The target is a DUF3489 domain-containing protein from Erythrobacteraceae.

Target sequence: MTKTKEKKLNSSKANAKRKTKASIVEGLLAREDGASLDAIGKSTGWQTHSSRAFLTGLRKKGCELVRYKDGQGASIYKLTSRNVDEGTS

Starting nanobody, numbered sequentially along the chain: DVQLVESGGGLVQAGGSLRVSCAASGRTSSIVVMGWFRQAPGKEREFVAAIVWSIGTTYYADSVKGRFTISRDSAKNTVYLQMNSLKPEDTAVYYCAAAGPYYIPEVDDESDYDYWGQGTQVTVSS

In silico complex, binder last:
Amino acid sequence: MTKTKEKKLNSSKANAKRKTKASIVEGLLAREDGASLDAIGKSTGWQTHSSRAFLTGLRKKGCELVRYKDGQGASIYKLTSRNVDEGTS
Amino acid sequence: DVQLVESGGGLVQAGGSLRVSCAASGRTSSIVVMGWFRQAPGKEREFVAAIVWSIGTTYYADSVKGRFTISRDSAKNTVYLQMNSLKPEDTAVYYCAAAGPYYIPEVDDESDYDYWGQGTQVTVSS
Repeated sequence: MTKTKEKKLNSSKANAKRKTKASIVEGLLAREDGASLDAIGKSTGWQTHSSRAFLTGLRKKGCELVRYKDGQGASIYKLTSRNVDEGTS
Repeated sequence: DVQLVESGGGLVQAGGSLRVSCAASGRTSSIVVMGWFRQAPGKEREFVAAIVWSIGTTYYADSVKGRFTISRDSAKNTVYLQMNSLKPEDTAVYYCAAAGPYYIPEVDDESDYDYWGQGTQVTVSS
């Protein structure tokens, strides 16, 4: 798992040309079909445990996810809500 | 503390339709997914359908696809299961269940659901 640098945050990332691995995975997860751990690994070069840790990290940041097993028994993950981490009133 | 109350079960002839409802109360803002499971006499409880509360995405067991429709009314914190083209093998107690945000719930795995209703009987006669 890559240690994310959040000091230099801006809202204009990822829409365009150079996507981070995290941004690529979030895009896969947001698709109607979601993404398997295999698909995440193929897109990022991550080992399975790193992909799983990334998903856990998203949940701990307040994102909402679900999973579903396909006909082959593989878990398909889907991002269902991007949370407002510290939503105030 | 989420409470789930099913209603709408009953006796129906094969080929008929029935709609069951599940009203959620309590700390309903934590619900991520709501689902229906069913248990026929002498069989294990099995997944029927689920709906992701926030975006309305639905999932179905293969045995009910095309015949059953799950939907929600967010204002009433209620989920519905419309069951069409009913068969005798659909006879079961139907349970409403809800999963919170504490992990990434697998929508068709009953062990990932935190809250359960008491069940409503659906009987399909031939």

All structures and binding effects described here were predicted by computer, and none was measured in the laboratory.

## Design 1: S54M and P105L

The binder's S54, in CDR2, hydrogen-bonded to target E64 and the backbone of target T80. Its P105, in CDR3, rested on target V66 and made a backbone hydrogen bond with target R67. With both replaced, computed binding fell sharply, and no reliable pose emerged. Losing serine's hydroxyl or proline's rigidity could have been responsible, but the two were not separated.

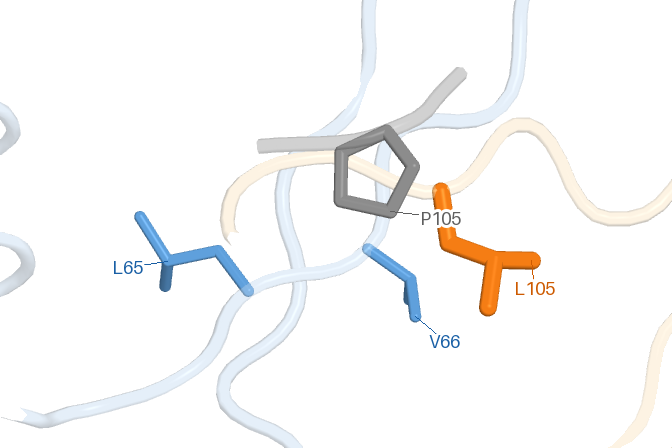
P105L beside target L65 and V66, with the old side chain gray, the new one orange and target residues blue. Dashes in these pictures mark polar contacts in a single prediction; the text goes by what most predictions agree on, which may be fewer bonds.

## Design 2: Y103T

The binder's Y103, in CDR3, only grazed target R59. Computed binding went up, making this the current lead. Threonine touched R59 just as lightly, but new contacts appeared elsewhere: binder V33 with target V66, binder I55 with target K78, and binder I104 with R59. Removing the bulky ring may have let the loops settle closer.

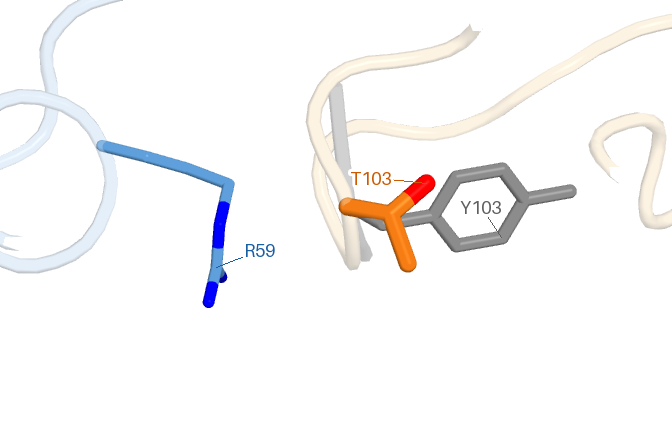
Y103T beside target R59.

## Design 3: I104S

The binder's I104, in CDR3, lay against L55 and R59 of a target helix and L65, V66, R67 and Y77 of the target's strands, with a backbone hydrogen bond to R67. Serine sent computed binding far down and left the pose uncertain. A small, polar side chain probably could not fill this largely hydrophobic pocket.

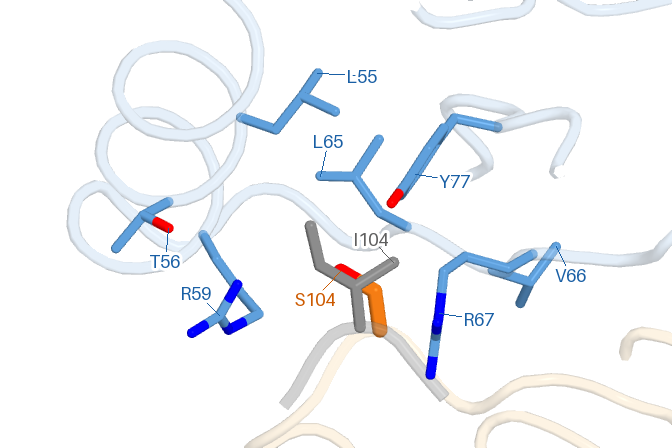
I104S among target L55, R59, L65, V66, R67 and Y77.

## Design 4: V52L and I104R

The binder's V52, in CDR2, sat against target V66 and T80, while its I104 occupied the pocket between helix and strands. Computed binding dropped steeply, with no dependable placement of the binder. Arginine would have brought positive charge near target R59 and R67, a plausible cause, although crowding by leucine could not be excluded.

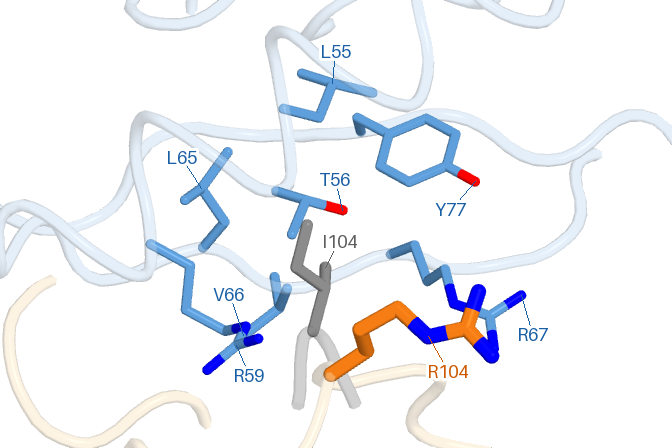
I104R, laid onto the earlier design's pose, among target L55, R59, L65, R67 and Y77.

## Design 5: I104K

This design changed only the binder's I104, the residue nestled against target L55, L65 and Y77. Again computed binding went far down, and the complex could not be modelled with confidence. Lysine's long carbon chain apparently did not compensate for a charged tip in a nonpolar pocket flanked by arginines.

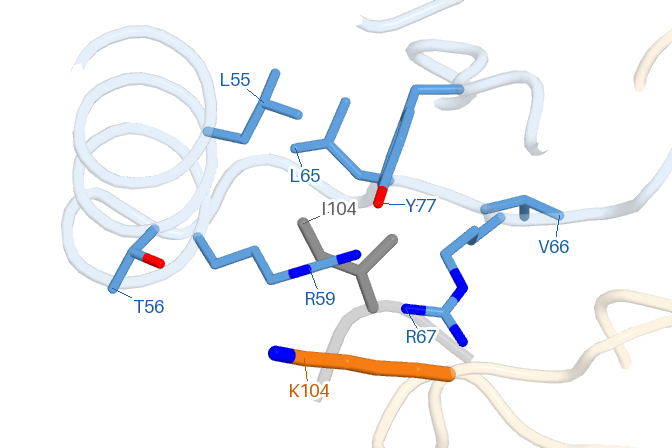
I104K among target L55, R59, L65, R67 and Y77.

## Design 6: S54V

In the current lead, the binder's S54 hydrogen-bonded to the backbone of target T80. A large drop in computed binding followed the change to valine, which only brushed target E64 and T80. Its branched, nonpolar side chain could not replace the hydrogen bond and likely suited these polar surroundings poorly.

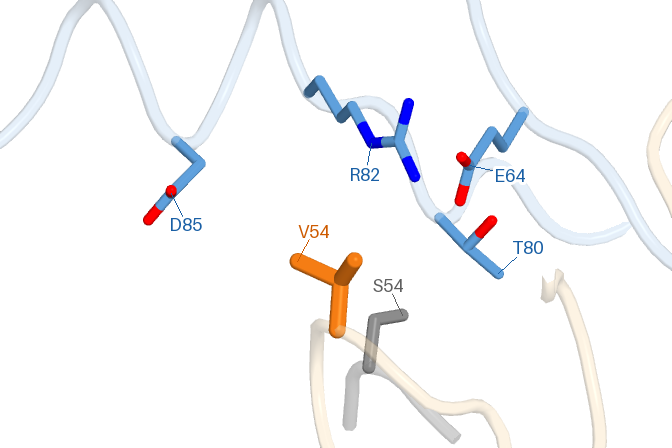
S54V near target E64, T80, R82 and D85.

## Design 7: S54E

Glutamate next replaced the binder's S54 and its hydrogen bond to the target T80 backbone. Computed binding went down, though less than with valine. The new residue made only glancing contact with target E64, T80 and R82. It was polar, but the bond was gone and its negative charge may have been repelled by E64.

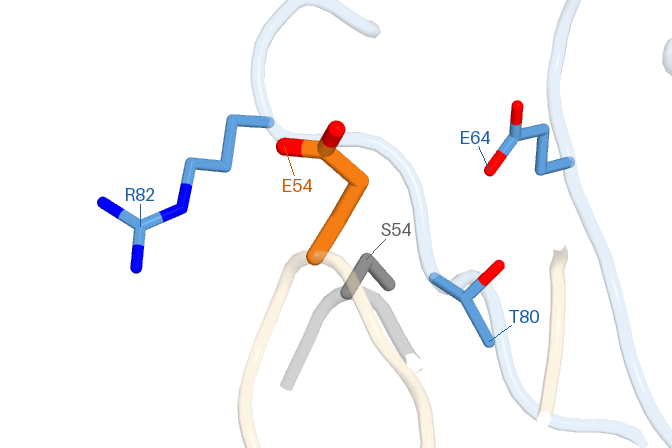
S54E near target E64, T80 and R82.

## Design 8: I104V

This change took one carbon from the binder's I104, which reached both the target's helix and its strands. Computed binding declined. Valine kept the backbone hydrogen bond and the contacts with target L65, V66, R67 and Y77, but no longer reached L55 or R59. Binder V33 also lost target V66. The pocket seemed to need reach as well as hydrophobicity.

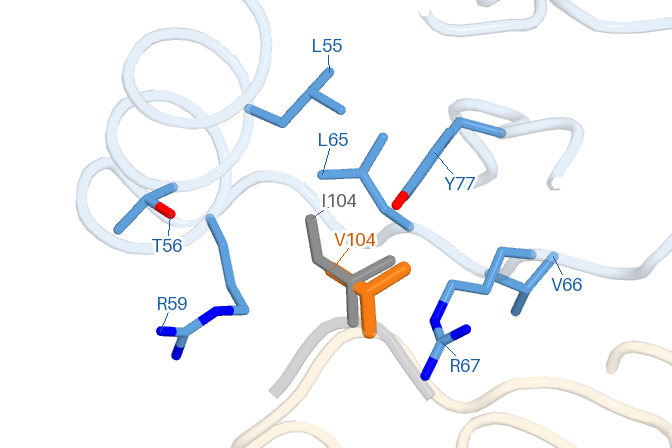
I104V among target L55, R59, L65, V66, R67 and Y77.

## Design 9: S54K

Lysine took the place of the binder's S54, the hydrogen-bond partner of the target T80 backbone. Computed binding rose, and this design became the current lead. K54 lay against target E64 and formed a salt bridge with it. That pairing apparently outweighed the loss of serine's bond and of the contacts from binder V33 to target V66 and binder I104 to target R59. Neither valine nor glutamate could have supplied the complementary charge.

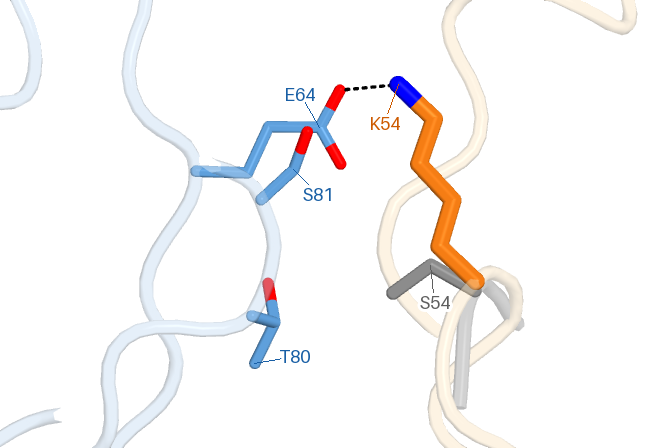
S54K near target E64, T80 and S81.

## Design 10: I55Q

The binder's I55, in CDR2, leaned on target K78 and T80. With glutamine there, computed binding held about level, and the current lead was retained. Q55 kept the T80 contact but not the one with K78, suggesting that the latter mattered little and that a hydrophobic residue was not essential.

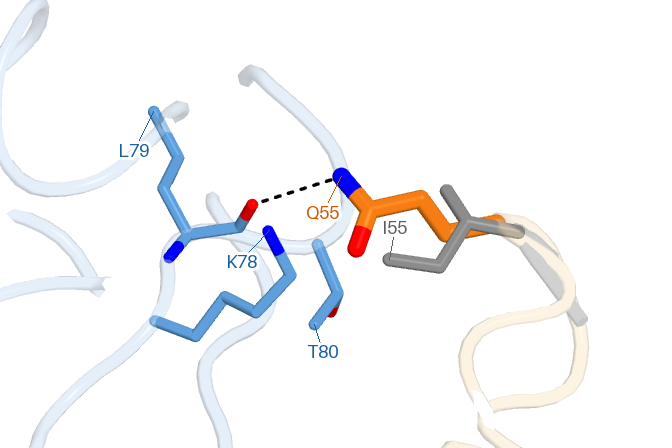
I55Q beside target K78, L79 and T80.

## Design 11: Y59G

The binder's Y59, in CDR2, rested against target Y68. Removing its side chain lowered computed binding. Glycine made no lasting contact with the target, so lost aromatic packing was the likely cost, perhaps along with a more flexible backbone.

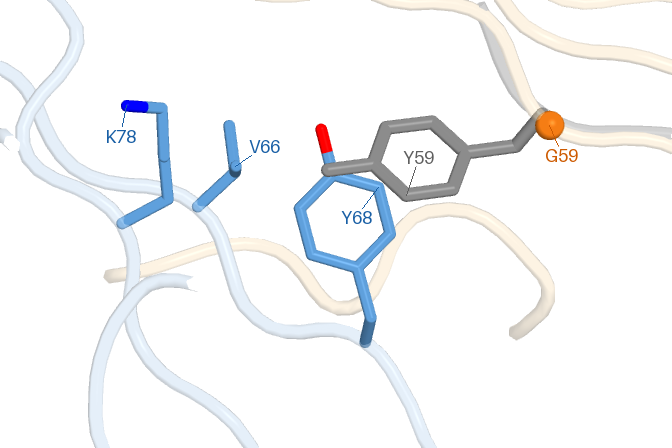
Y59G near target V66, Y68 and K78.

## Design 12: I104A

In the current lead, the binder's I104 touched target L55, L65, V66, R67 and Y77. Alanine brought computed binding down a long way. The backbone hydrogen bond to R67 survived, but only L65 remained as a packing partner. The order of isoleucine, valine and alanine suggested that filling the pocket mattered and that the backbone bond could not make up for it.

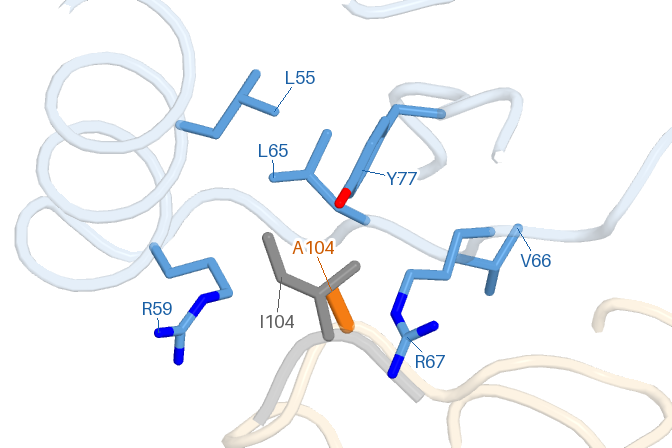
I104A among target L55, L65, V66, R67 and Y77.

## Design 13: V107E

The binder's V107, in CDR3, contacted target V66 and paired its backbone with that of target R67. Computed binding plunged, and no trustworthy pose was found. Glutamate probably put a charge against the nonpolar V66, and it may also have disturbed the backbone pairing that valine's preference for strands supported.

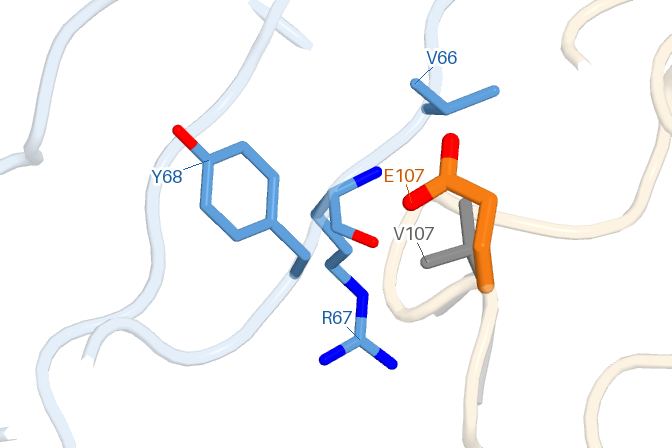
V107E, laid onto the earlier design's pose, beside target V66, R67 and Y68.

## Design 14: E106Y

The binder's E106, in CDR3, lay against target R67 and K69 and formed a salt bridge with R67. Tyrosine raised computed binding and was carried forward in the current lead. It spread across target R67, Y68, K69 and S75, hydrogen-bonding to S75, while binder I104 regained target R59. The salt bridges to R67 from both E106 and binder D112 disappeared. Broad ring packing and a hydrogen bond seemed worth more here than those charge pairs.

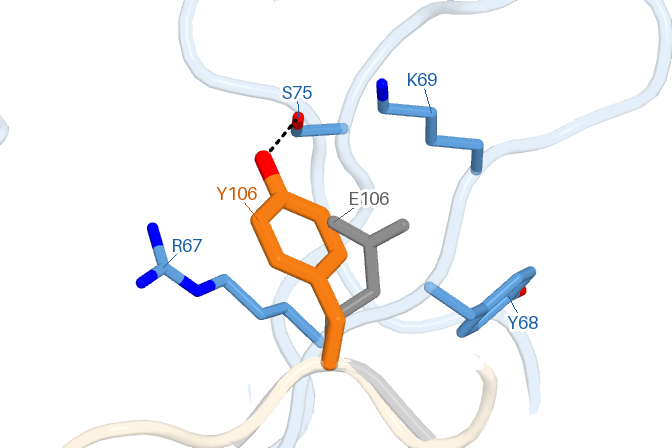
E106Y against target R67, Y68, K69 and S75.

## Design 15: V32L and D108E

The binder's V32, in CDR1, touched target E64, whereas its D108, in CDR3, had no consistent target contact. Computed binding went up, and both changes entered the current lead. L32 reached target V66 as well as E64, and E108 met target Y68 and hydrogen-bonded to the backbone of target K69. Binder P101 gained contact with E64, while binder K54 stopped packing against it but kept the salt bridge. Extra length plausibly helped at either position, but neither change was tested alone.

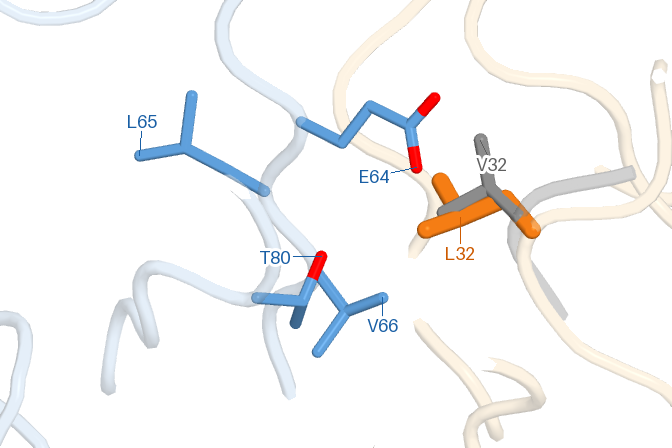
V32L near target E64, L65, V66 and T80.

## Design 16: L32Y

Tyrosine replaced the binder's L32, which sat against target E64 and V66. The result was a steep fall in computed binding, without a credible pose. The rigid ring was probably too large for a space that had accommodated valine and leucine.

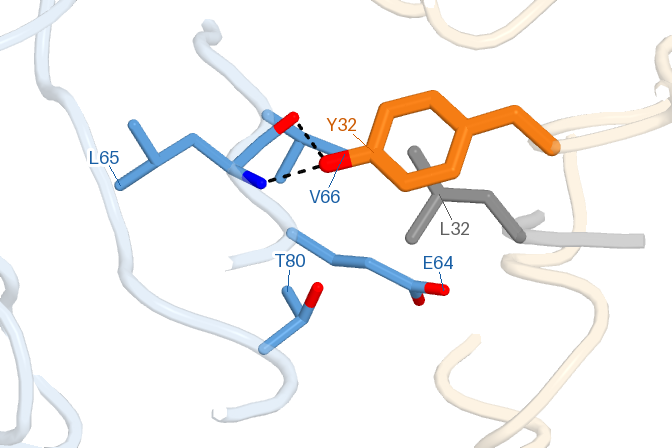
L32Y near target E64, L65, V66 and T80.

## Design 17: T103Y and Y106E

These changes restored two starting residues. The binder's T103 only skimmed target R59 and L65, while its Y106 covered target R67, Y68, K69 and S75. Computed binding went down sharply. Y103 remained marginal, and the salt bridges from binder E106 and D112 to R67 returned. However, position 106 lost Y68 and S75, and binder E108 lost both Y68 and its bond to K69. The drop agreed with the earlier gains at 103 and 106, though each reversal's share was unknown.

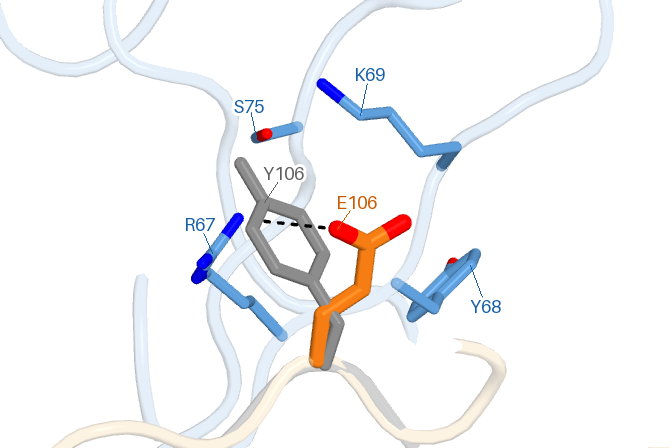
Y106E against target R67, Y68, K69 and S75.

## What the predictions favored

Design 15 was the best overall, carrying V32L, S54K, Y103T, E106Y and D108E. Its computed binding was far above that of the starting nanobody, and its interface was predicted with confidence.

Final sequence: DVQLVESGGGLVQAGGSLRVSCAASGRTSSILVMGWFRQAPGKEREFVAAIVWKIGTTYYADSVKGRFTISRDSAKNTVYLQMNSLKPEDTAVYYCAAAGPYTIPYVEDESDYDYWGQGTQVTVSS

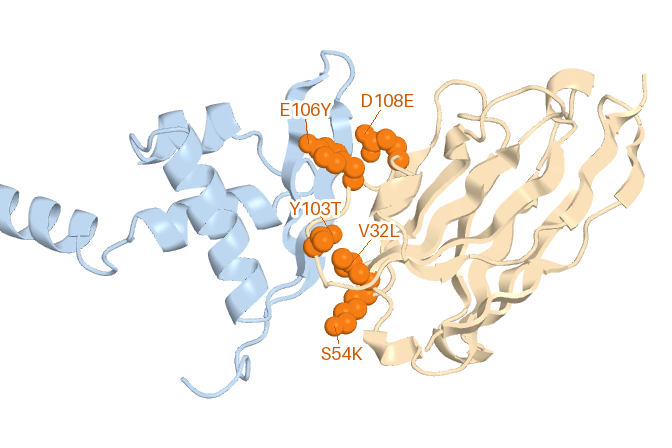
The final complex, with the target pale blue, the binder pale orange and side chains that differ from the start shown as orange spheres.

The predictions favored a CDR3 running along the target strand from E64 to K69, with binder I104, P105 and V107 making backbone hydrogen bonds to target R67. Binder position 104 needed a hydrophobic side chain long enough to fill the pocket at target L55, L65 and Y77, and isoleucine was the best tried. Target V66 was best covered by modest aliphatic residues, as at binder 32, 52 and 107.

Around that core, the predictions favored lysine at binder 54 opposite target E64, and tyrosines at binder 59 and 106 against target Y68 and the R67 and K69 side chains, respectively. Threonine did better than tyrosine at binder 103, and 55 tolerated glutamine. Leucine at 32 and glutamate at 108 were supported only as a pair.

The binder changes to avoid were small, polar or positively charged residues at 104, valine or glutamate at 54, glycine at 59, glutamate at 107, tyrosine at 32, and giving up the ring at 106 for a salt bridge.